Target, a bacterial DNA-deoxyinosine glycosylase: MTKRIAGFPPVCASDARVLILGTMPSVKSLEQAFYYGHPRNAFWPIMADVLNAPLPTTREEKAALITVNGIALWDVCAECVRPGSLDSDIRDVVPNDIPALFAACPRISRVLFNGAAAEKLYRKHIGPLPEGCASRRMPSTSPAYTMPYAQKLSRWRAALEEVLWLNRQG

Starting design, a 75-residue minibinder: QRVRLSPEELDALAEGYAERLGIAPEPVRRVIRAGAPKSVLPPEDYAEFRRAYRQGQPPAALLEMFLRLRRRAAQ

Predicted complex (target, then binder):
Amino acid sequence: MTKRIAGFPPVCASDARVLILGTMPSVKSLEQAFYYGHPRNAFWPIMADVLNAPLPTTREEKAALITVNGIALWDVCAECVRPGSLDSDIRDVVPNDIPALFAACPRISRVLFNGAAAEKLYRKHIGPLPEGCASRRMPSTSPAYTMPYAQKLSRWRAALEEVLWLNRQG
Amino acid sequence: QRVRLSPEELDALAEGYAERLGIAPEPVRRVIRAGAPKSVLPPEDYAEFRRAYRQGQPPAALLEMFLRLRRRAAQ
């Protein structure tokens, strides 16, 4: 079925230091009504591991985990047409108002793109990052991206620790 | 030197976050109490926070104060 789909509102607080951007919720995430809902998606295991917390299982626990730790979460696309489940199938994009998010959360200094497609869509539909903000393209947490979990974890940990623990490290 | 907020002070912060997220405070209390590194302040900043807490400031105001004080401490 080729109908327009709508993504989720952002999860954030004004103290956020890092913004994580995907493309659009997967079919499974839409069914679960929250980000990265596929049971084999590595996102929540990675967040729990990096943030030294129990694996969150409810929508509320997931939102609390990232927000208290200075992480904002959104996707590039507010709406799009996606005939299948692949990021390459995305068309007719209406982007999220990510510049407004940066204004509401002025402490964001890093953007982590969850997969190459998120970065490509951001640059196409949004453009530059704010002054003083850098980005990294991360290995996708999707089970379709077959990099071993330990390697995904290592990459995500390194990127998150660059920004989240600045005060602890001096 | 940093002072850790008390359990009841952490619960007030959790309530503030829960209001922002539109969710029940229990999941947020669990996260905050698990030792997130954001729950400490230098002694002078903690004294300011504790004074506001004892005055009965609402959770949203306490959270905004805590975040401001943490930013100040981080400079």

The site centers on a target helix with the acidic Glu60 and Glu61 at one end, followed by a mostly nonpolar surface of Ala63, Ala64, Leu65, Thr67 and Val68. Target loops carrying Ala13, Ser14, Asp15 and Arg107 lie alongside. The binder covers the helix with its helices 1 and 2 and their connecting loop, while its helix 4 meets the target loops.

Every structure and effect here is computed, with outcomes judged by a structure prediction model's interface score and nothing measured in a lab. Each trial makes a substitution in the working design, meaning the best one so far, and is compared with it.

## Trial 1: p.Leu67Lys

Binder Leu67, in helix 4, rests against the target's Asp15. Lysine here is expected to reduce affinity, so leucine stays. The variant has no reliable pose to inspect. Pairing lysine with aspartate looks attractive, but the target's Arg107 and the binder's Arg71 are already close in this region, and more positive charge may be unwelcome.

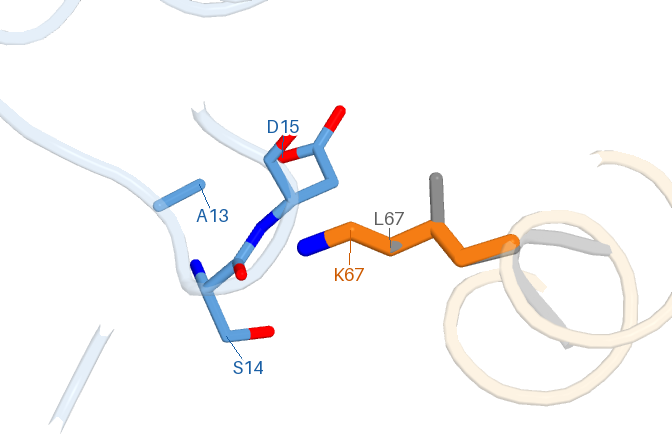
The p.Leu67Lys variant laid onto the earlier design's pose, with the old side chain gray, the new one orange, and target Ala13, Ser14 and Asp15 blue. Here and below, any dashes link polar atoms that lie close in one sampled model; the discussion ignores those that don't recur across predictions.

## Trial 2: p.Leu21Ser

In binder helix 1, Leu21 lies against target Ala63 and Thr67. The serine variant is predicted to bind more weakly and is dropped. Its placement on the target is uncertain, but a small polar side chain probably cannot cover the methyl groups that leucine reaches.

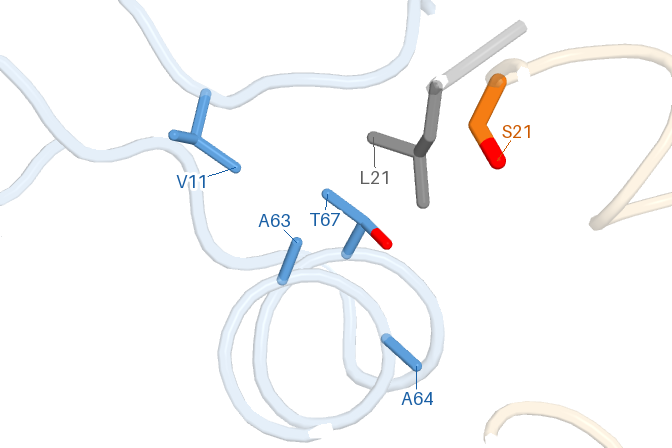
Binder p.Leu21Ser with target Val11, Ala63, Ala64 and Thr67.

## Trial 3: p.Ala74Asn

Ala74, near the end of binder helix 4, has no consistent contact with the target. The calculation is essentially indifferent to asparagine, and alanine is retained. Asparagine finds no lasting partner either, which suggests that this position lies outside the functional interface.

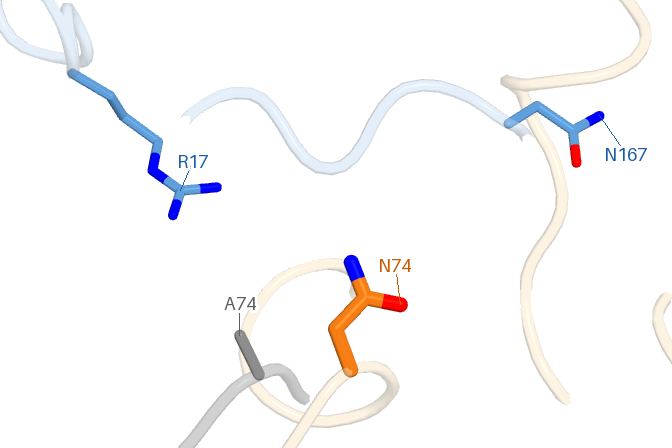
Binder p.Ala74Asn with the target's Arg17 and Asn167.

## Trial 4: p.Leu21His

Histidine now replaces the binder leucine that covers target Ala63 and Thr67. This substitution is disfavored by the calculation, and Leu21 remains. No dependable pose emerges. Histidine is much closer to leucine in size than serine is, yet it is flat and polar, so the two results suggest a need for aliphatic character as well as volume.

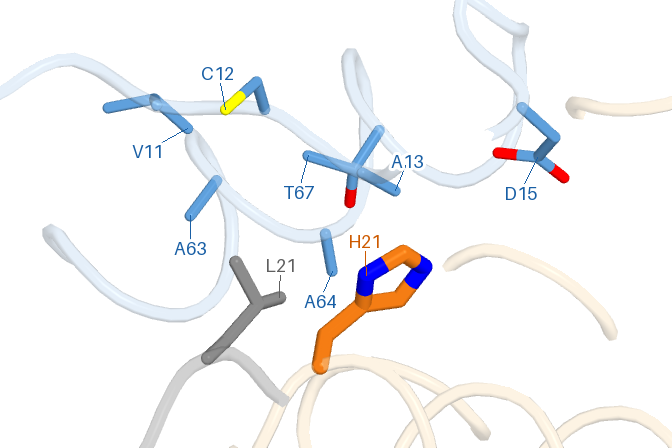
Binder p.Leu21His among target Val11, Cys12, Ala13, Asp15, Ala63, Ala64 and Thr67.

## Trial 5: p.Arg20Glu

Arg20 in binder helix 1 only grazes the target loop of Ala13, Ser14 and Asp15. With glutamate, the modelled interface improves greatly, and the substitution enters the working design.

Glu20 sits against target Ala13 and hydrogen bonds to both the backbone and the side chain of Ser14. Binder Tyr17 also trades its contact with target Thr67 for one with Ala13. A carboxylate readily accepts hydrogen bonds from backbone NH and hydroxyl groups, so it likely anchors a loop that arginine hardly engages.

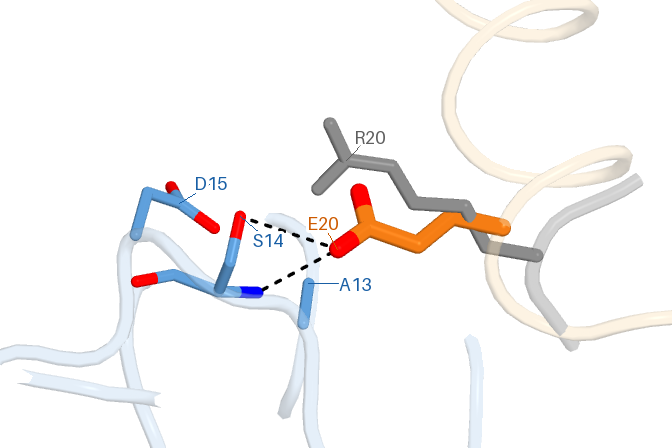
Binder p.Arg20Glu beside target Ala13, Ser14 and Asp15.

## Trial 6: p.Val28Trp

Val28, in binder helix 2, sits on Ala64 in the middle of the target helix. Tryptophan is expected to reduce affinity sharply and is not kept. The model cannot place this variant with confidence. Helices can approach closely over an alanine, and a bulky indole plausibly wedges them apart.

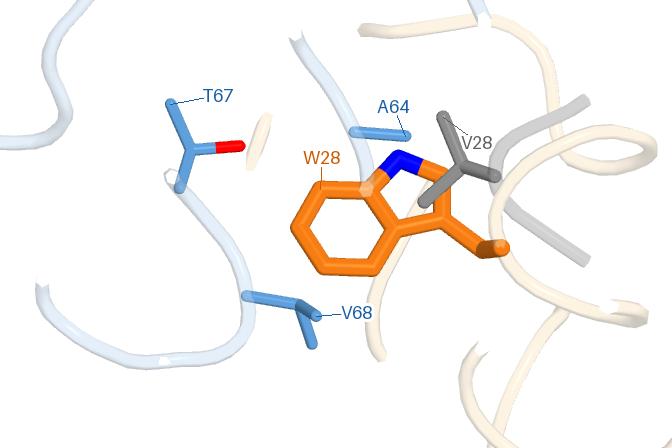
Binder p.Val28Trp with target Ala64, Thr67 and Val68.

## Trial 7: p.Ile23Asn

From the loop between binder helices 1 and 2, Ile23 leans on target Glu60. The asparagine variant is far inferior by the score, so isoleucine stays. There is no trustworthy pose, but isoleucine probably covers the methylene groups of Glu60, a job for which a short polar amide is poorly suited.

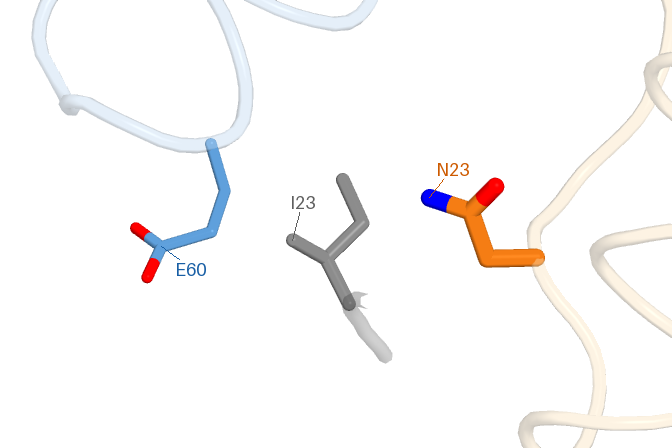
The p.Ile23Asn variant laid onto the earlier design's pose, next to target Glu60.

## Trial 8: p.Glu20Phe

Binder Glu20 touches target Ala13 and hydrogen bonds to Ser14. When phenylalanine takes its place, the modelled interface deteriorates, and glutamate is retained. The ring still meets Ala13, and binder Tyr17 regains target Thr67, but the bonds to Ser14 are gone. Nonpolar contact apparently does not make up for them.

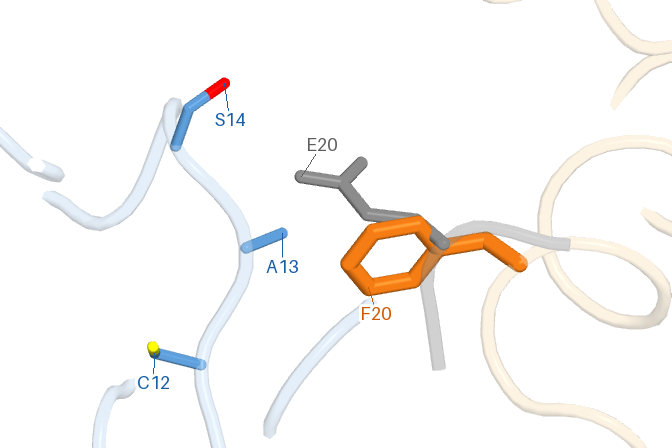
Binder p.Glu20Phe beside target Cys12, Ala13 and Ser14.

## Trial 9: p.Glu20Gln

This substitution keeps the length of the binder side chain facing target Ala13 and Ser14 but removes its charge. Predicted affinity is about the same, and Glu20 stays. Glutamine preserves the Ala13 contact and the hydrogen bond to the Ser14 backbone, though not the one to its hydroxyl. Reaching that backbone seems to matter more than carrying a negative charge.

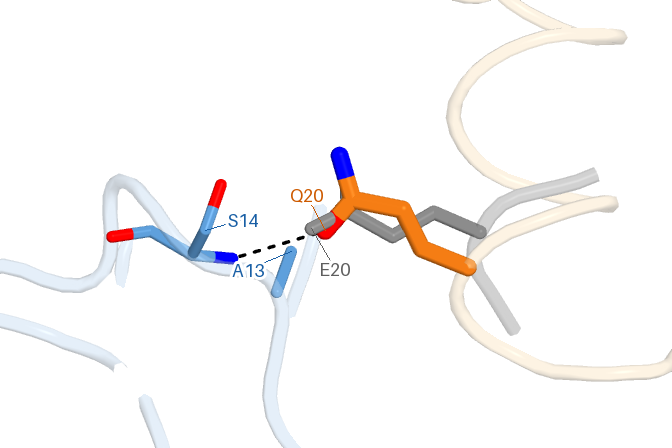
Binder p.Glu20Gln with target Ala13 and Ser14.

## Trial 10: p.Tyr17Arg

In the working design, Tyr17 of helix 1 contacts target Ala13 and Val68 and hydrogen bonds to Asp15. The calculation disfavors arginine, so tyrosine remains.

Arg17 nevertheless touches target Ala13, Thr67 and Val68, forms a salt bridge with Asp15 and hydrogen bonds to the Thr67 backbone. These contacts do not explain the result. Possibly a rigid ring fills the space better than a flexible, charged chain that is costly to remove from water.

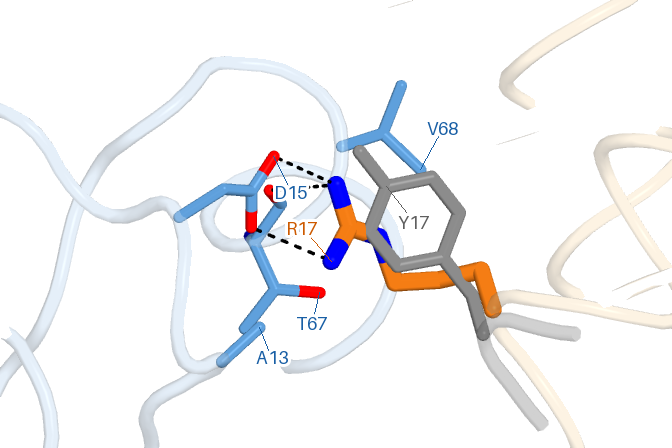
Binder p.Tyr17Arg with target Ala13, Asp15, Thr67 and Val68.

## Trial 11: p.Tyr17Glu

The same binder tyrosine, spanning target Ala13, Asp15 and Val68, becomes glutamate. This variant is predicted to bind much more weakly and is discarded. It has no well-defined pose. Like arginine, glutamate gives up the aromatic ring, and it would also bring a negative charge near Asp15, which may account for the larger penalty.

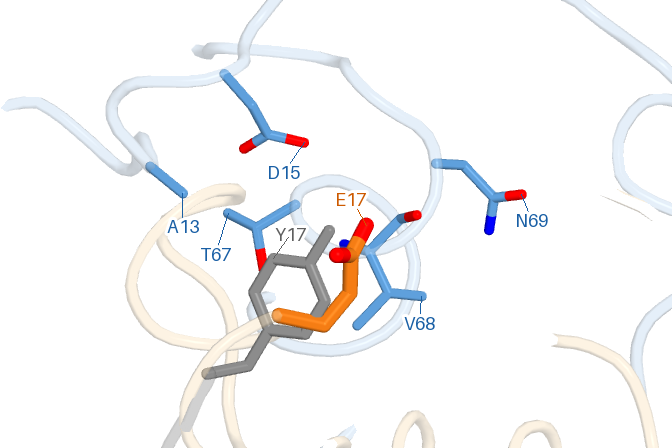
The p.Tyr17Glu variant laid onto the earlier design's pose, with target Ala13, Asp15, Thr67, Val68 and Asn69.

## Trial 12: p.Pro27Lys

Pro27, early in binder helix 2, nestles against target Glu60 and Glu61. The modelled interface deteriorates severely with lysine, and proline is kept. Despite the apparent charge match, no convincing pose results. Proline may supply a compact contact surface and set the geometry at the start of the helix, neither of which lysine would reproduce.

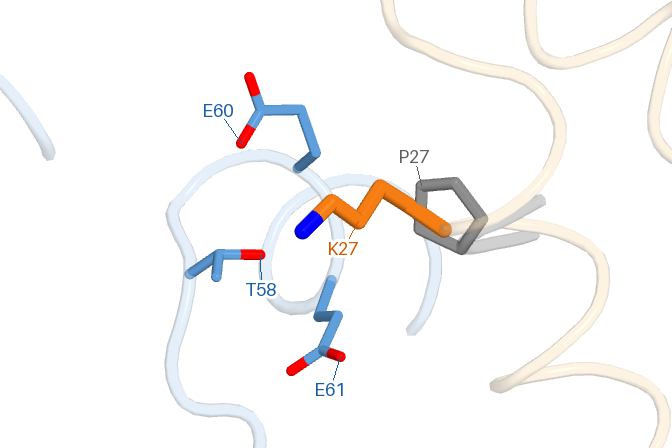
Binder p.Pro27Lys near target Thr58, Glu60 and Glu61.

## Trial 13: p.Gly35Gln

Farther along binder helix 2, Gly35 makes no persistent target contact. Glutamine is expected to enhance affinity, and it joins Glu20 in the working design.

Gln35 hydrogen bonds to the backbone of target Leu51 and to Asn69, while binder Pro27 loses touch with target Glu61. The likely benefit is that the amide reaches polar groups inaccessible to glycine. Replacing glycine may also steady the helix.

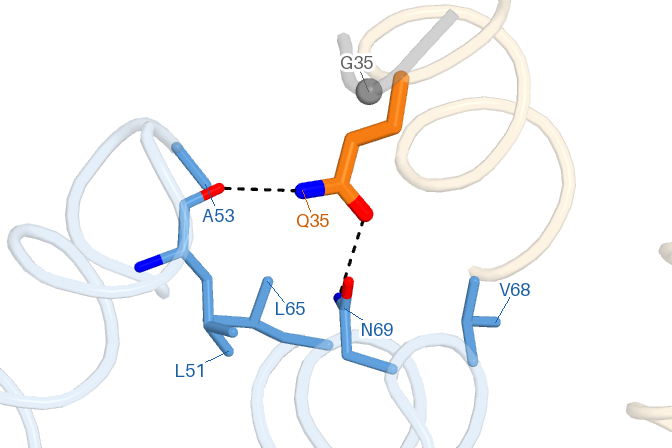
Binder p.Gly35Gln with target Leu51, Ala53, Leu65, Val68 and Asn69.

## Trial 14: p.Glu20Asp

Binder Glu20, which engages target Ala13 and Ser14, is shortened by a methylene while keeping its charge. Aspartate is inferior by the score and is not adopted. It has no stable target contact, and binder Tyr17 loses its hydrogen bond to target Asp15 while picking up Thr67. Taken with the glutamine result, this points to reach and hydrogen bonding as the requirements at position 20.

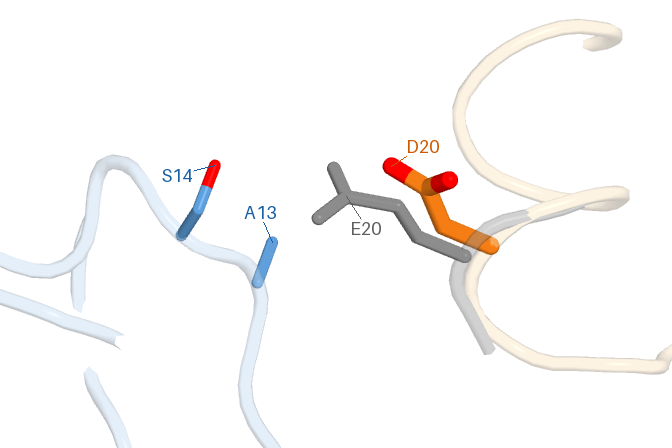
Binder p.Glu20Asp beside target Ala13 and Ser14.

## Trial 15: p.Ile23Tyr

Tyrosine replaces the binder loop isoleucine that rests on target Glu60. The calculation finds little to choose between them, so Ile23 remains. Tyr23 keeps the Glu60 contact and extends to target Ala63. Given the asparagine result, this position appears to need a sizeable nonpolar surface while tolerating different shapes.

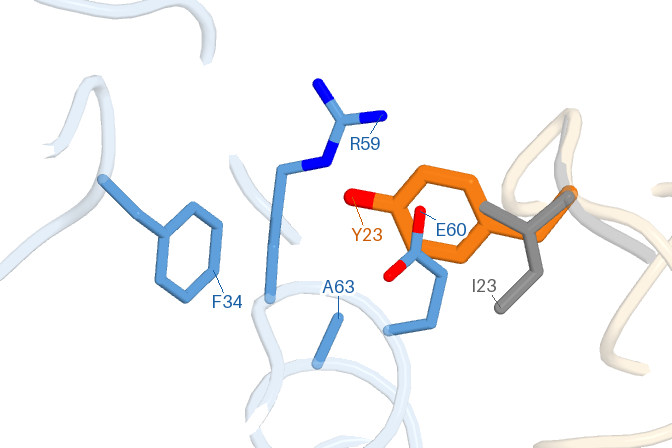
Binder p.Ile23Tyr with target Phe34, Arg59, Glu60 and Ala63.

## Trial 16: p.Leu67Ala

Leu67 of binder helix 4, lying against target Asp15, is trimmed to alanine. The variant is predicted to bind more tightly and becomes the working design.

Ala67 still touches Asp15. Elsewhere, binder Tyr17 now also lies against Asp15, Leu21 recovers its starting contact with target Ala63, and Gln35 adds a hydrogen bond to the backbone of target Asn52. A small side chain may let the whole binder settle closer, which would also fit the poorer result with the long lysine.

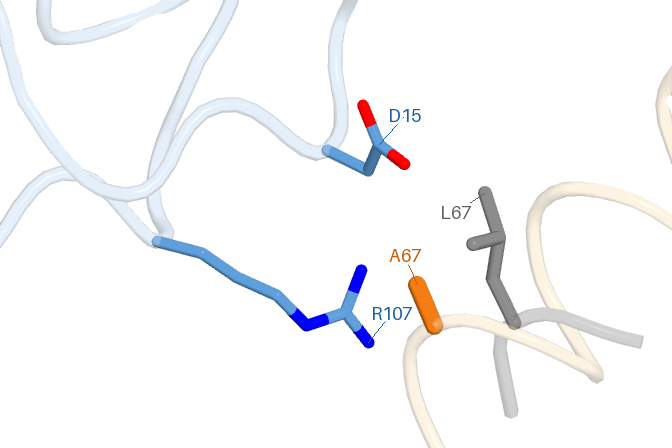
Binder p.Leu67Ala with target Asp15 and Arg107.

## Trial 17: p.Glu20Gln

Glutamine again replaces the binder glutamate at target Ala13 and Ser14, now with Gln35 and Ala67 present. Expected affinity is practically unchanged, and Glu20 is retained. Gln20 contacts Ala13 and this time bonds to both the backbone and the hydroxyl of Ser14, while binder Gln35 loses its bond to target Asn52. The charge again looks dispensable.

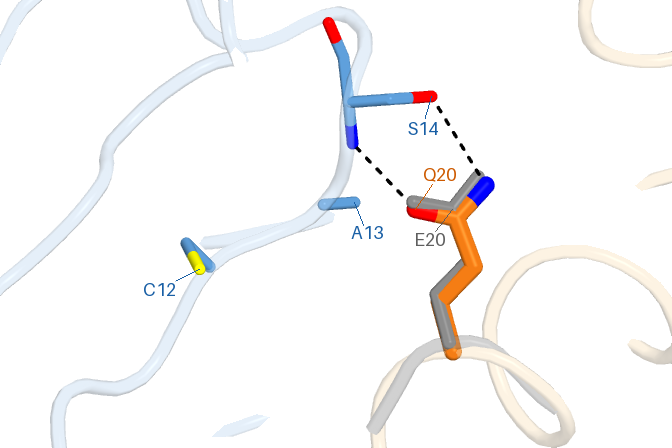
Binder p.Glu20Gln beside target Cys12, Ala13 and Ser14.

## The final design and what the target wants

The best design overall carries p.Arg20Glu, p.Gly35Gln and p.Leu67Ala. It is far superior to the start by the score, and its interface is predicted with confidence.

Final sequence: QRVRLSPEELDALAEGYAEELGIAPEPVRRVIRAQAPKSVLPPEDYAEFRRAYRQGQPPAALLEMFARLRRRAAQ

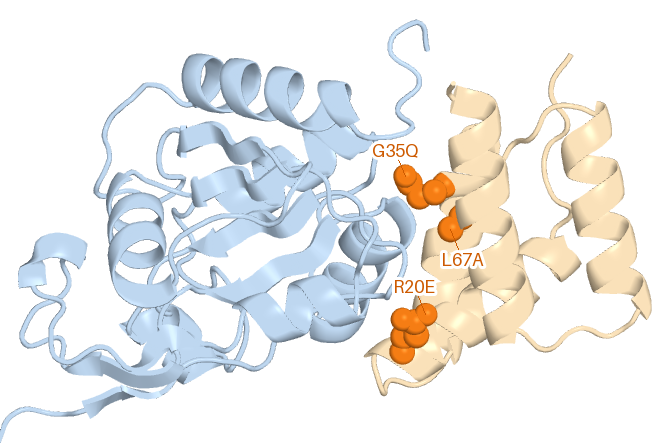
The whole final complex, with the target pale blue, the binder pale orange and the side chains that differ from the start as orange spheres.

Along the target helix, the predictions favor a closely fitted nonpolar binder face: leucine at 21 over target Ala63 and Thr67, isoleucine or tyrosine at 23 and proline at 27 against Glu60, and a compact valine at 28 over Ala64. Binder Val31 and Ile32 extend this face and Arg30 forms a salt bridge with target Glu61, though no trial tests them.

Around that core, the calculation prefers tyrosine at binder position 17 to link target Val68 with Ala13 and Asp15, glutamate or glutamine at 20 to reach Ser14, glutamine at 35 for Asn69 and the backbones of Leu51 and Asn52, and a small alanine at 67. The final model also shows binder Lys38 bonding to target Leu51 and Asn69, binder Glu64 pairing with target Arg107, and binder Arg70 against target Trp165, all likewise untested.

The predictions disfavor serine or histidine at binder position 21, asparagine at 23, tryptophan's bulk at 28, either charge at 17, and side chains at 20 that miss the hydrogen bond to the target's Ser14 backbone. They also argue against choosing a positive residue just because a target carboxylate is nearby, since lysine at 27 or 67 and arginine at 17 are all expected to reduce affinity.